The binder covers a surface of a bacterial nucleotidyltransferase family protein that takes in the N-terminal segment, a nonpolar helical patch, the loop following that patch and a glutamate-rich helix near the C-terminus. It is a 67-residue minibinder that meets this surface mainly with its first and third helices. All structures and binding outcomes here are computed, not measured.

Target sequence: MTGEGLFSFEFLRAMAEKEVEALLIGRQAMAVYGAPTATNDLDVLVVSKKAERILGELAESFGLVKVLEEERGMVWKRRQVRYTDDPEIPSAAGVWPRVVDILTIPRMRGFAFETAWRRRVPIKLETGGAFFVPHIDDLIVLKRRRNSDRDKEDIAWLKRHRREIVEEFPGVGG

Starting binder: SAYEYANSILFLVKRLSTKGGDPEVLAEATELLEEVLENPDRDPDEVRDRLERLQERDRESRRRRRR

Here is the predicted structure of the unmutated complex.
């Protein structure tokens, strides 16, 4: 029963049942690594429109609706789609807002999805299967790309705990 | 809101349950998760501080086992 009823965990469990290349990133990845992080957002990084569609359909199966779809970039194109509770259903938001951001980023300056995927960290589930987070070094690269004040704090935290994180979360070998 | 810490607490609980650790930390983390889910508007700074202390106690316990 642990974790049952928490949307973010239920989404990750359902995502693990799909055969898609997807990395949990952002503040939820910090939480996986043991930081005391706060977030309602579930940020997922993918490389393809197929993976984006599969995860979007999954979000819709939880009752979420697409509220944002953008494509940015000239040299390095990236996409963002966001799913949230349906504003036309008064009880849909409940007490705990639900947000899924699906980011499709094959490459950006200093980052390639293929490189991060090659050394991904599987997070095994009691029900079988796994979802994945980036190796700590790739998570740092992603945070450096935005480099907000919060990202700087997160990077410092990750560097301070790197030895323990790598020991506990070694990632798959190449 | 304090609810925003729920996944961080859950991941601590899950790691302790599956990989082992200090049973007092597991019990306290489980209680904190239940408290947050029952009263999601409680003081988020209090929840963050309790969670951080539990996470540090868990890391310290793991260091001792490795030595």

Each variant is made from, and compared with, the parent sequence, meaning the best design so far.

## Variant 1: K14Y

In helix 1, binder Lys14 hydrogen-bonds to the target's Thr2 backbone, rests against Phe9 and forms a salt bridge with Glu126. The K14Y variant is predicted to bind about as strongly as the parent sequence, which stays. Tyrosine lies against the same three residues, so packing may compensate for the lost polar bonds.

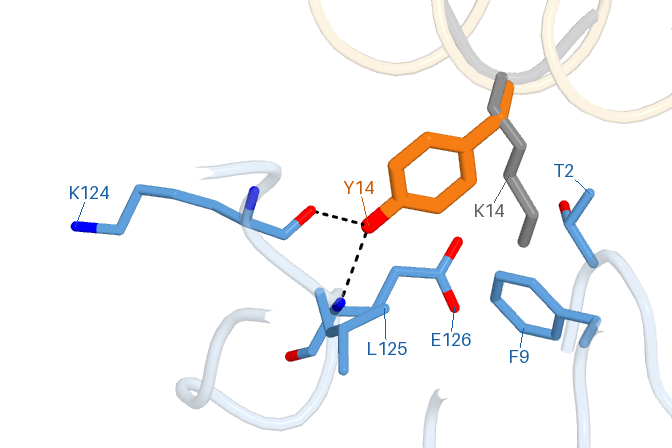
K14Y near target Thr2, Phe9 and Glu126, with the old side chain gray, the new one orange and target residues blue. These views use one predicted model apiece and draw its polar contacts as dashes; a bond that most other predictions lack is treated as absent in the text.

## Variant 2: F11Q

Binder Phe11, in helix 1, sits on target Ala31, Val32 and Phe131. With F11Q, predicted affinity is diminished. Glutamine keeps Ala31 and Val32 but loses Phe131, and a polar amide probably suits this hydrophobic patch less well than a ring.

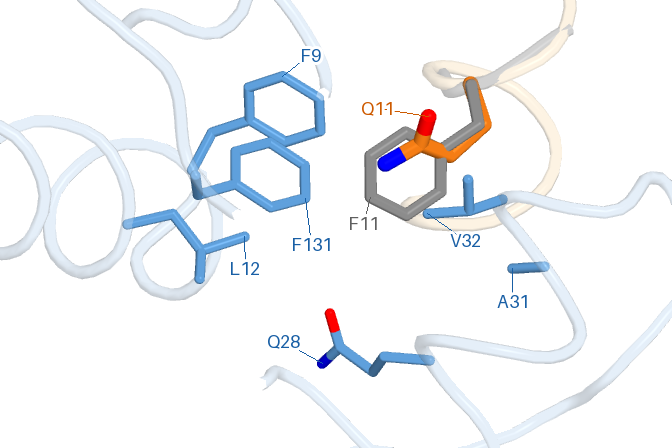
F11Q near target Ala31, Val32 and Phe131.

## Variant 3: Y5D

Binder Tyr5, early in helix 1, lies along target loop residues Pro36, Thr37 and Ala38. Modelled binding goes down sharply with Y5D. The variant cannot be placed reliably, so its contacts are unknown. Trading a broad ring for a short, charged group plausibly removes important packing.

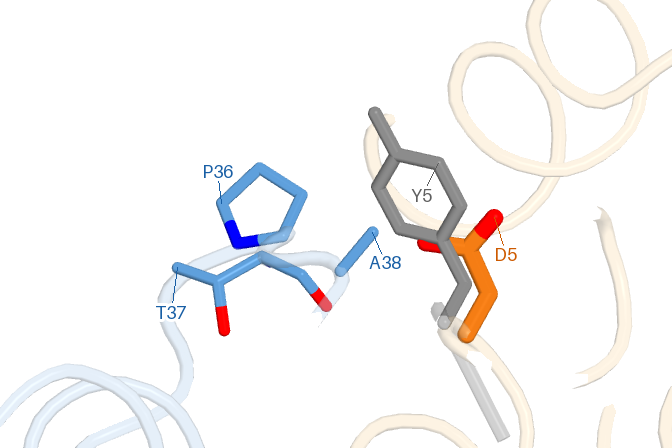
Y5D near target Pro36, Thr37 and Ala38.

## Variant 4: R15V

Binder Arg15 forms a salt bridge from helix 1 to target Glu168. Versus the parent sequence, R15V is predicted to bind far worse. Valine only grazes target Phe169, while binder Phe11 gains target Leu12 and binder Glu4 loses its packing against target Thr39. The missing charge pair is the likely cost.

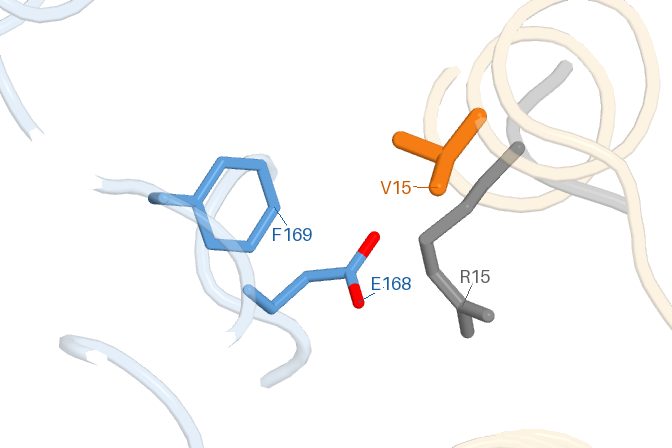
R15V near target Glu168 and Phe169.

## Variant 5: F11Q and Q55M

Binder Phe11 occupies the hydrophobic patch, while Gln55, in helix 3, hydrogen-bonds to the target backbone at Gly34 and Ala35 and touches Pro36. Swap in F11Q and Q55M and the binder ends up weaker in the prediction.

Gln11 again misses target Phe131. Methionine touches the same loop residues without the hydrogen bonds, and binder Lys19 gains a salt bridge to target Glu168. F11Q is already unfavorable alone, so the effect of Q55M is unclear.

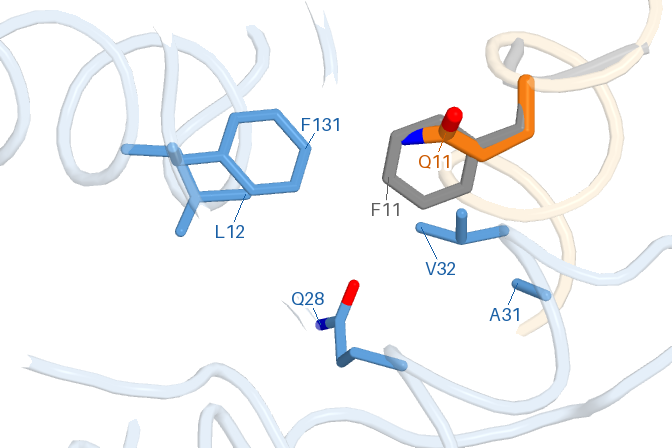
F11Q near target Leu12, Gln28, Ala31, Val32 and Phe131.

## Variant 6: K19Q

Binder Lys19, late in helix 1, only brushes target Glu168. The K19Q variant is predicted to bind more strongly and becomes the parent sequence. Glutamine makes no lasting target contact. Binder Arg15 now leans on target Phe169, while binder Arg62 loses its salt bridge to target Glu168. These shifts do not clearly explain the gain.

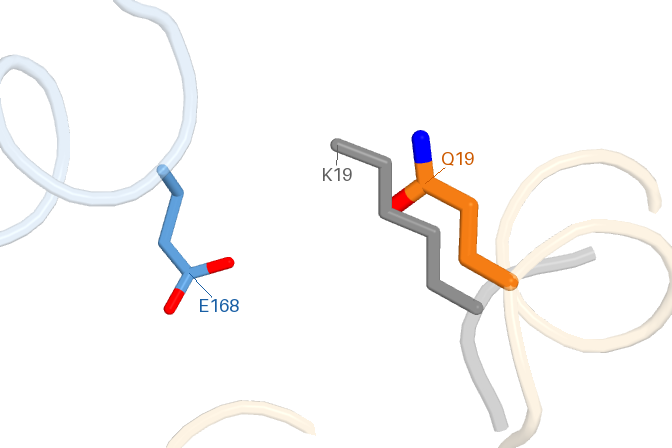
K19Q near target Glu168.

## Variant 7: L10A

In the middle of helix 1, binder Leu10 contacts target Leu6 and Phe9. With L10A, computed affinity improves, and the change is carried forward.

Alanine keeps only Phe9. Binder Phe11 now reaches that target ring too, and binder Val13 and Lys14 settle against target Thr2. Lys14 gives up target Phe9 and the Glu126 salt bridge, and binder Glu4 loses packing against target Thr39. The smaller side chain may let the helix seat better against the target's N-terminal segment.

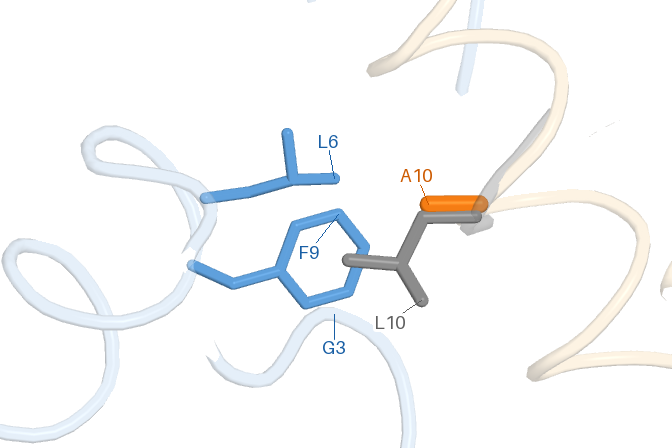
L10A near target Gly3, Leu6 and Phe9.

## Variant 8: Y3F and L51Y

Binder Tyr3, in helix 1, touches target Leu6 and Trp96, and binder Leu51, in helix 3, rests on target Pro36. With Y3F and L51Y together, predicted binding drops steeply.

Phe3 keeps both partners. Tyr51 covers target Ala35 and Pro36 and hydrogen-bonds to the Gly34 backbone. Binder Arg59 loses its own bond to Gly34, and binder Gln55 loses Ala35 and Pro36, although binder Asn7 and Ser8 gain backbone bonds to this loop. The bulkier tyrosine may displace its neighbors, but this pair alone cannot separate the two changes.

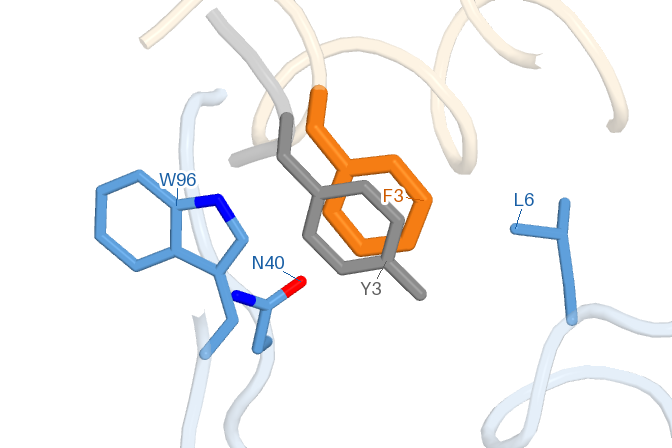
Y3F near target Leu6, Asn40 and Trp96.

## Variant 9: L37Y

Binder Leu37, in helix 2, is just within reach of target Leu6. In the model, L37Y renders the binder less sticky toward the target. Tyrosine makes fuller contact with Leu6, but binder Lys14 comes away from target Thr2. Extra bulk may disturb the fit of the N-terminal segment.

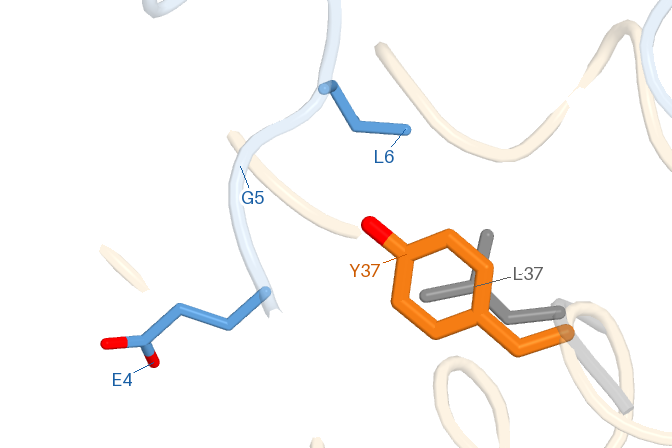
L37Y near target Glu4, Gly5 and Leu6.

## Variant 10: K14L and S17R

Binder Lys14 now touches target Thr2 and hydrogen-bonds to the target's Lys124 backbone. A turn further on, binder Ser17 skims target Thr2 and Glu126. Versus the parent sequence, K14L with S17R is predicted to bind better, and both changes are kept.

Leu14 nestles among target Thr2, Phe9, Leu125 and Glu126, while Arg17 hydrogen-bonds to Thr2 and forms a salt bridge with Glu126. Binder Asn7 also gains a bond to the target's Thr39 backbone. Nonpolar packing beside a charge pair plausibly suits this site, though neither change is tested alone.

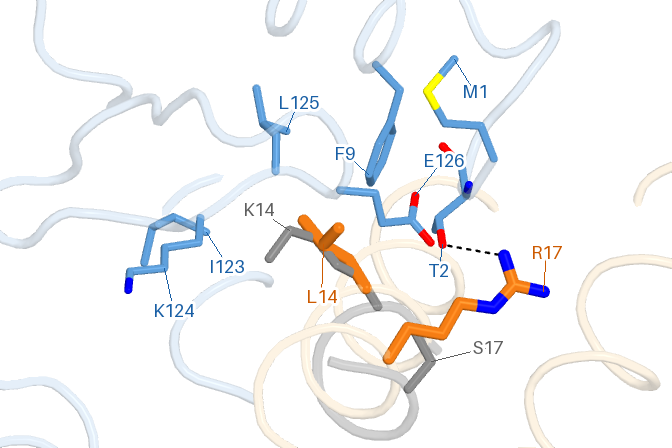
K14L and S17R near target Thr2, Phe9, Leu125 and Glu126.

## Variant 11: Y3F

In the current parent sequence, binder Tyr3 contacts target Leu6, Asn40 and Trp96. Swap in Y3F alone and predicted binding ends up much the same, so the change is not kept. Phenylalanine loses only Asn40, suggesting that the hydroxyl is dispensable. This points to L51Y as the likelier liability in variant 8, although the parent sequence differs.

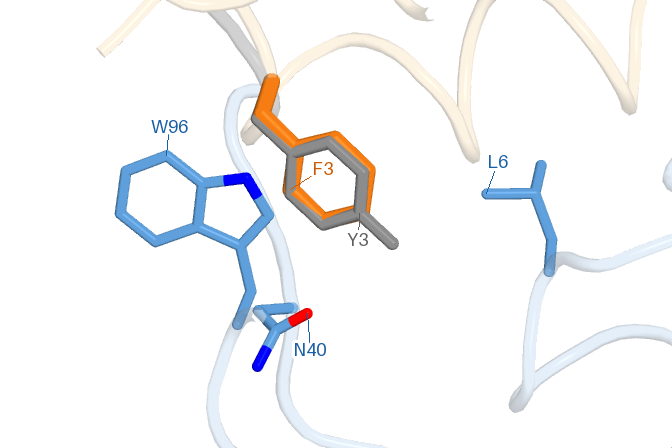
Y3F beside target Leu6, Asn40 and Trp96.

## Variant 12: S8A

Binder Ser8, in helix 1, hydrogen-bonds to the backbone and side chain of target Thr37. The S8A variant is expected to bind about as strongly as the parent sequence, and serine stays. Alanine lightly touches target Ala31, Ala35 and Thr37. At target Thr39, binder Glu4 gains packing and binder Asn7 loses its bond. Serine's hydrogen bonds may do little more than repay the cost of shedding water.

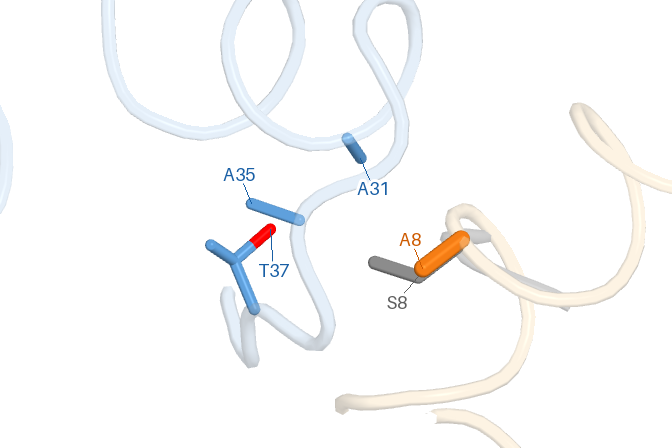
S8A near target Ala31, Ala35 and Thr37.

## Variant 13: Y3I

Binder Tyr3 still lies against target Leu6, Asn40 and Trp96. With Y3I, predicted affinity is roughly retained, and the parent sequence stands. Isoleucine finds no consistent partner, and binder Asn7 loses packing against target Gln28. Together with Y3F, this suggests that position 3 contributes little.

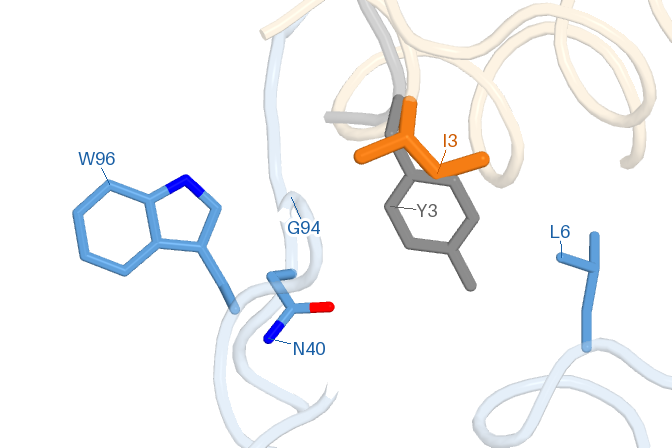
Y3I near target Leu6, Asn40, Gly94 and Trp96.

## Variant 14: A6E and R59H

Binder Ala6, in helix 1, touches target Leu6. Binder Arg59, in helix 3, bonds to the target's Gly34 backbone and lies against His161. Computed binding goes down with A6E and R59H.

Glu6 still meets Leu6, while His59 hydrogen-bonds to target Glu164 and Glu168 instead of the old partners. Binder Tyr3 loses Leu6, and binder Arg63 loses its salt bridge to Glu164. Either a charge beside leucine or the shorter reach of histidine could be responsible.

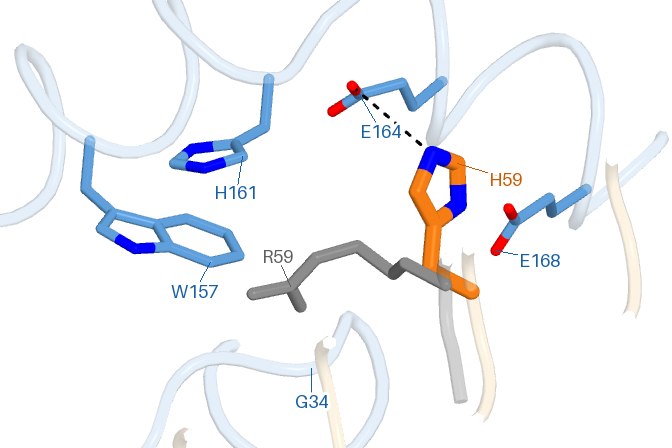
R59H near target Gly34, His161, Glu164 and Glu168.

## Variant 15: N7D

Binder Asn7, in helix 1, hydrogen-bonds to the target's Ser8 and Thr39 backbone and touches its Gln28. N7D leaves the modelled binder about as sticky as before and is not adopted. Aspartate bonds to target Ser8 and Gln28, while binder Ser8 loses its bond to the target's Thr37 side chain. One polar arrangement appears to substitute for another.

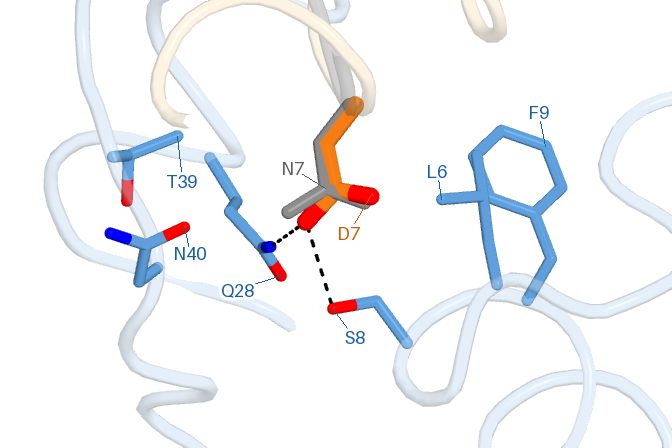
N7D near target Ser8, Gln28 and Thr39.

## Final design

The best design carries L10A, K14L, S17R and K19Q. It is predicted to bind far better than the starting binder, with a confidently modelled interface.

Final sequence: SAYEYANSIAFLVLRLRTQGGDPEVLAEATELLEEVLENPDRDPDEVRDRLERLQERDRESRRRRRR

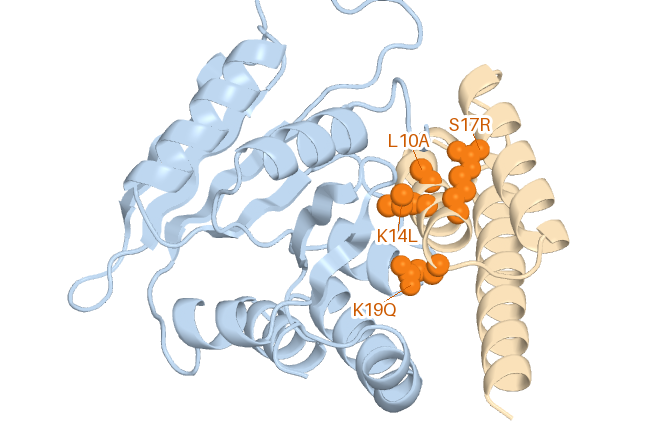
The final complex, with the target pale blue, the binder pale orange and the side chains that differ from the start as orange spheres.

## What this target wants

In binder helix 1, the predictions favor aromatic rings at position 5, along target Pro36 to Ala38, and at position 11, on the patch around target Val32 and Phe131. They also favor arginine at 15 facing target Glu168, a small residue at 10, and glutamine over lysine at 19. Leucine at 14 and arginine at 17 are favored as a pair near target Phe9 and Glu126. Binder positions 3, 7 and 8 tolerate the changes tried.

In helix 3, the favored design keeps Leu51, Gln55 and Arg59 against target Gly34 to Pro36, though these are changed only in paired variants, and further arginines face the acidic helix.

The predictions argue most strongly against aspartate at binder position 5, valine at 15 and probably tyrosine at 51. They also disfavor glutamine at 11, tyrosine at 37, and glutamate at 6 combined with histidine at 59.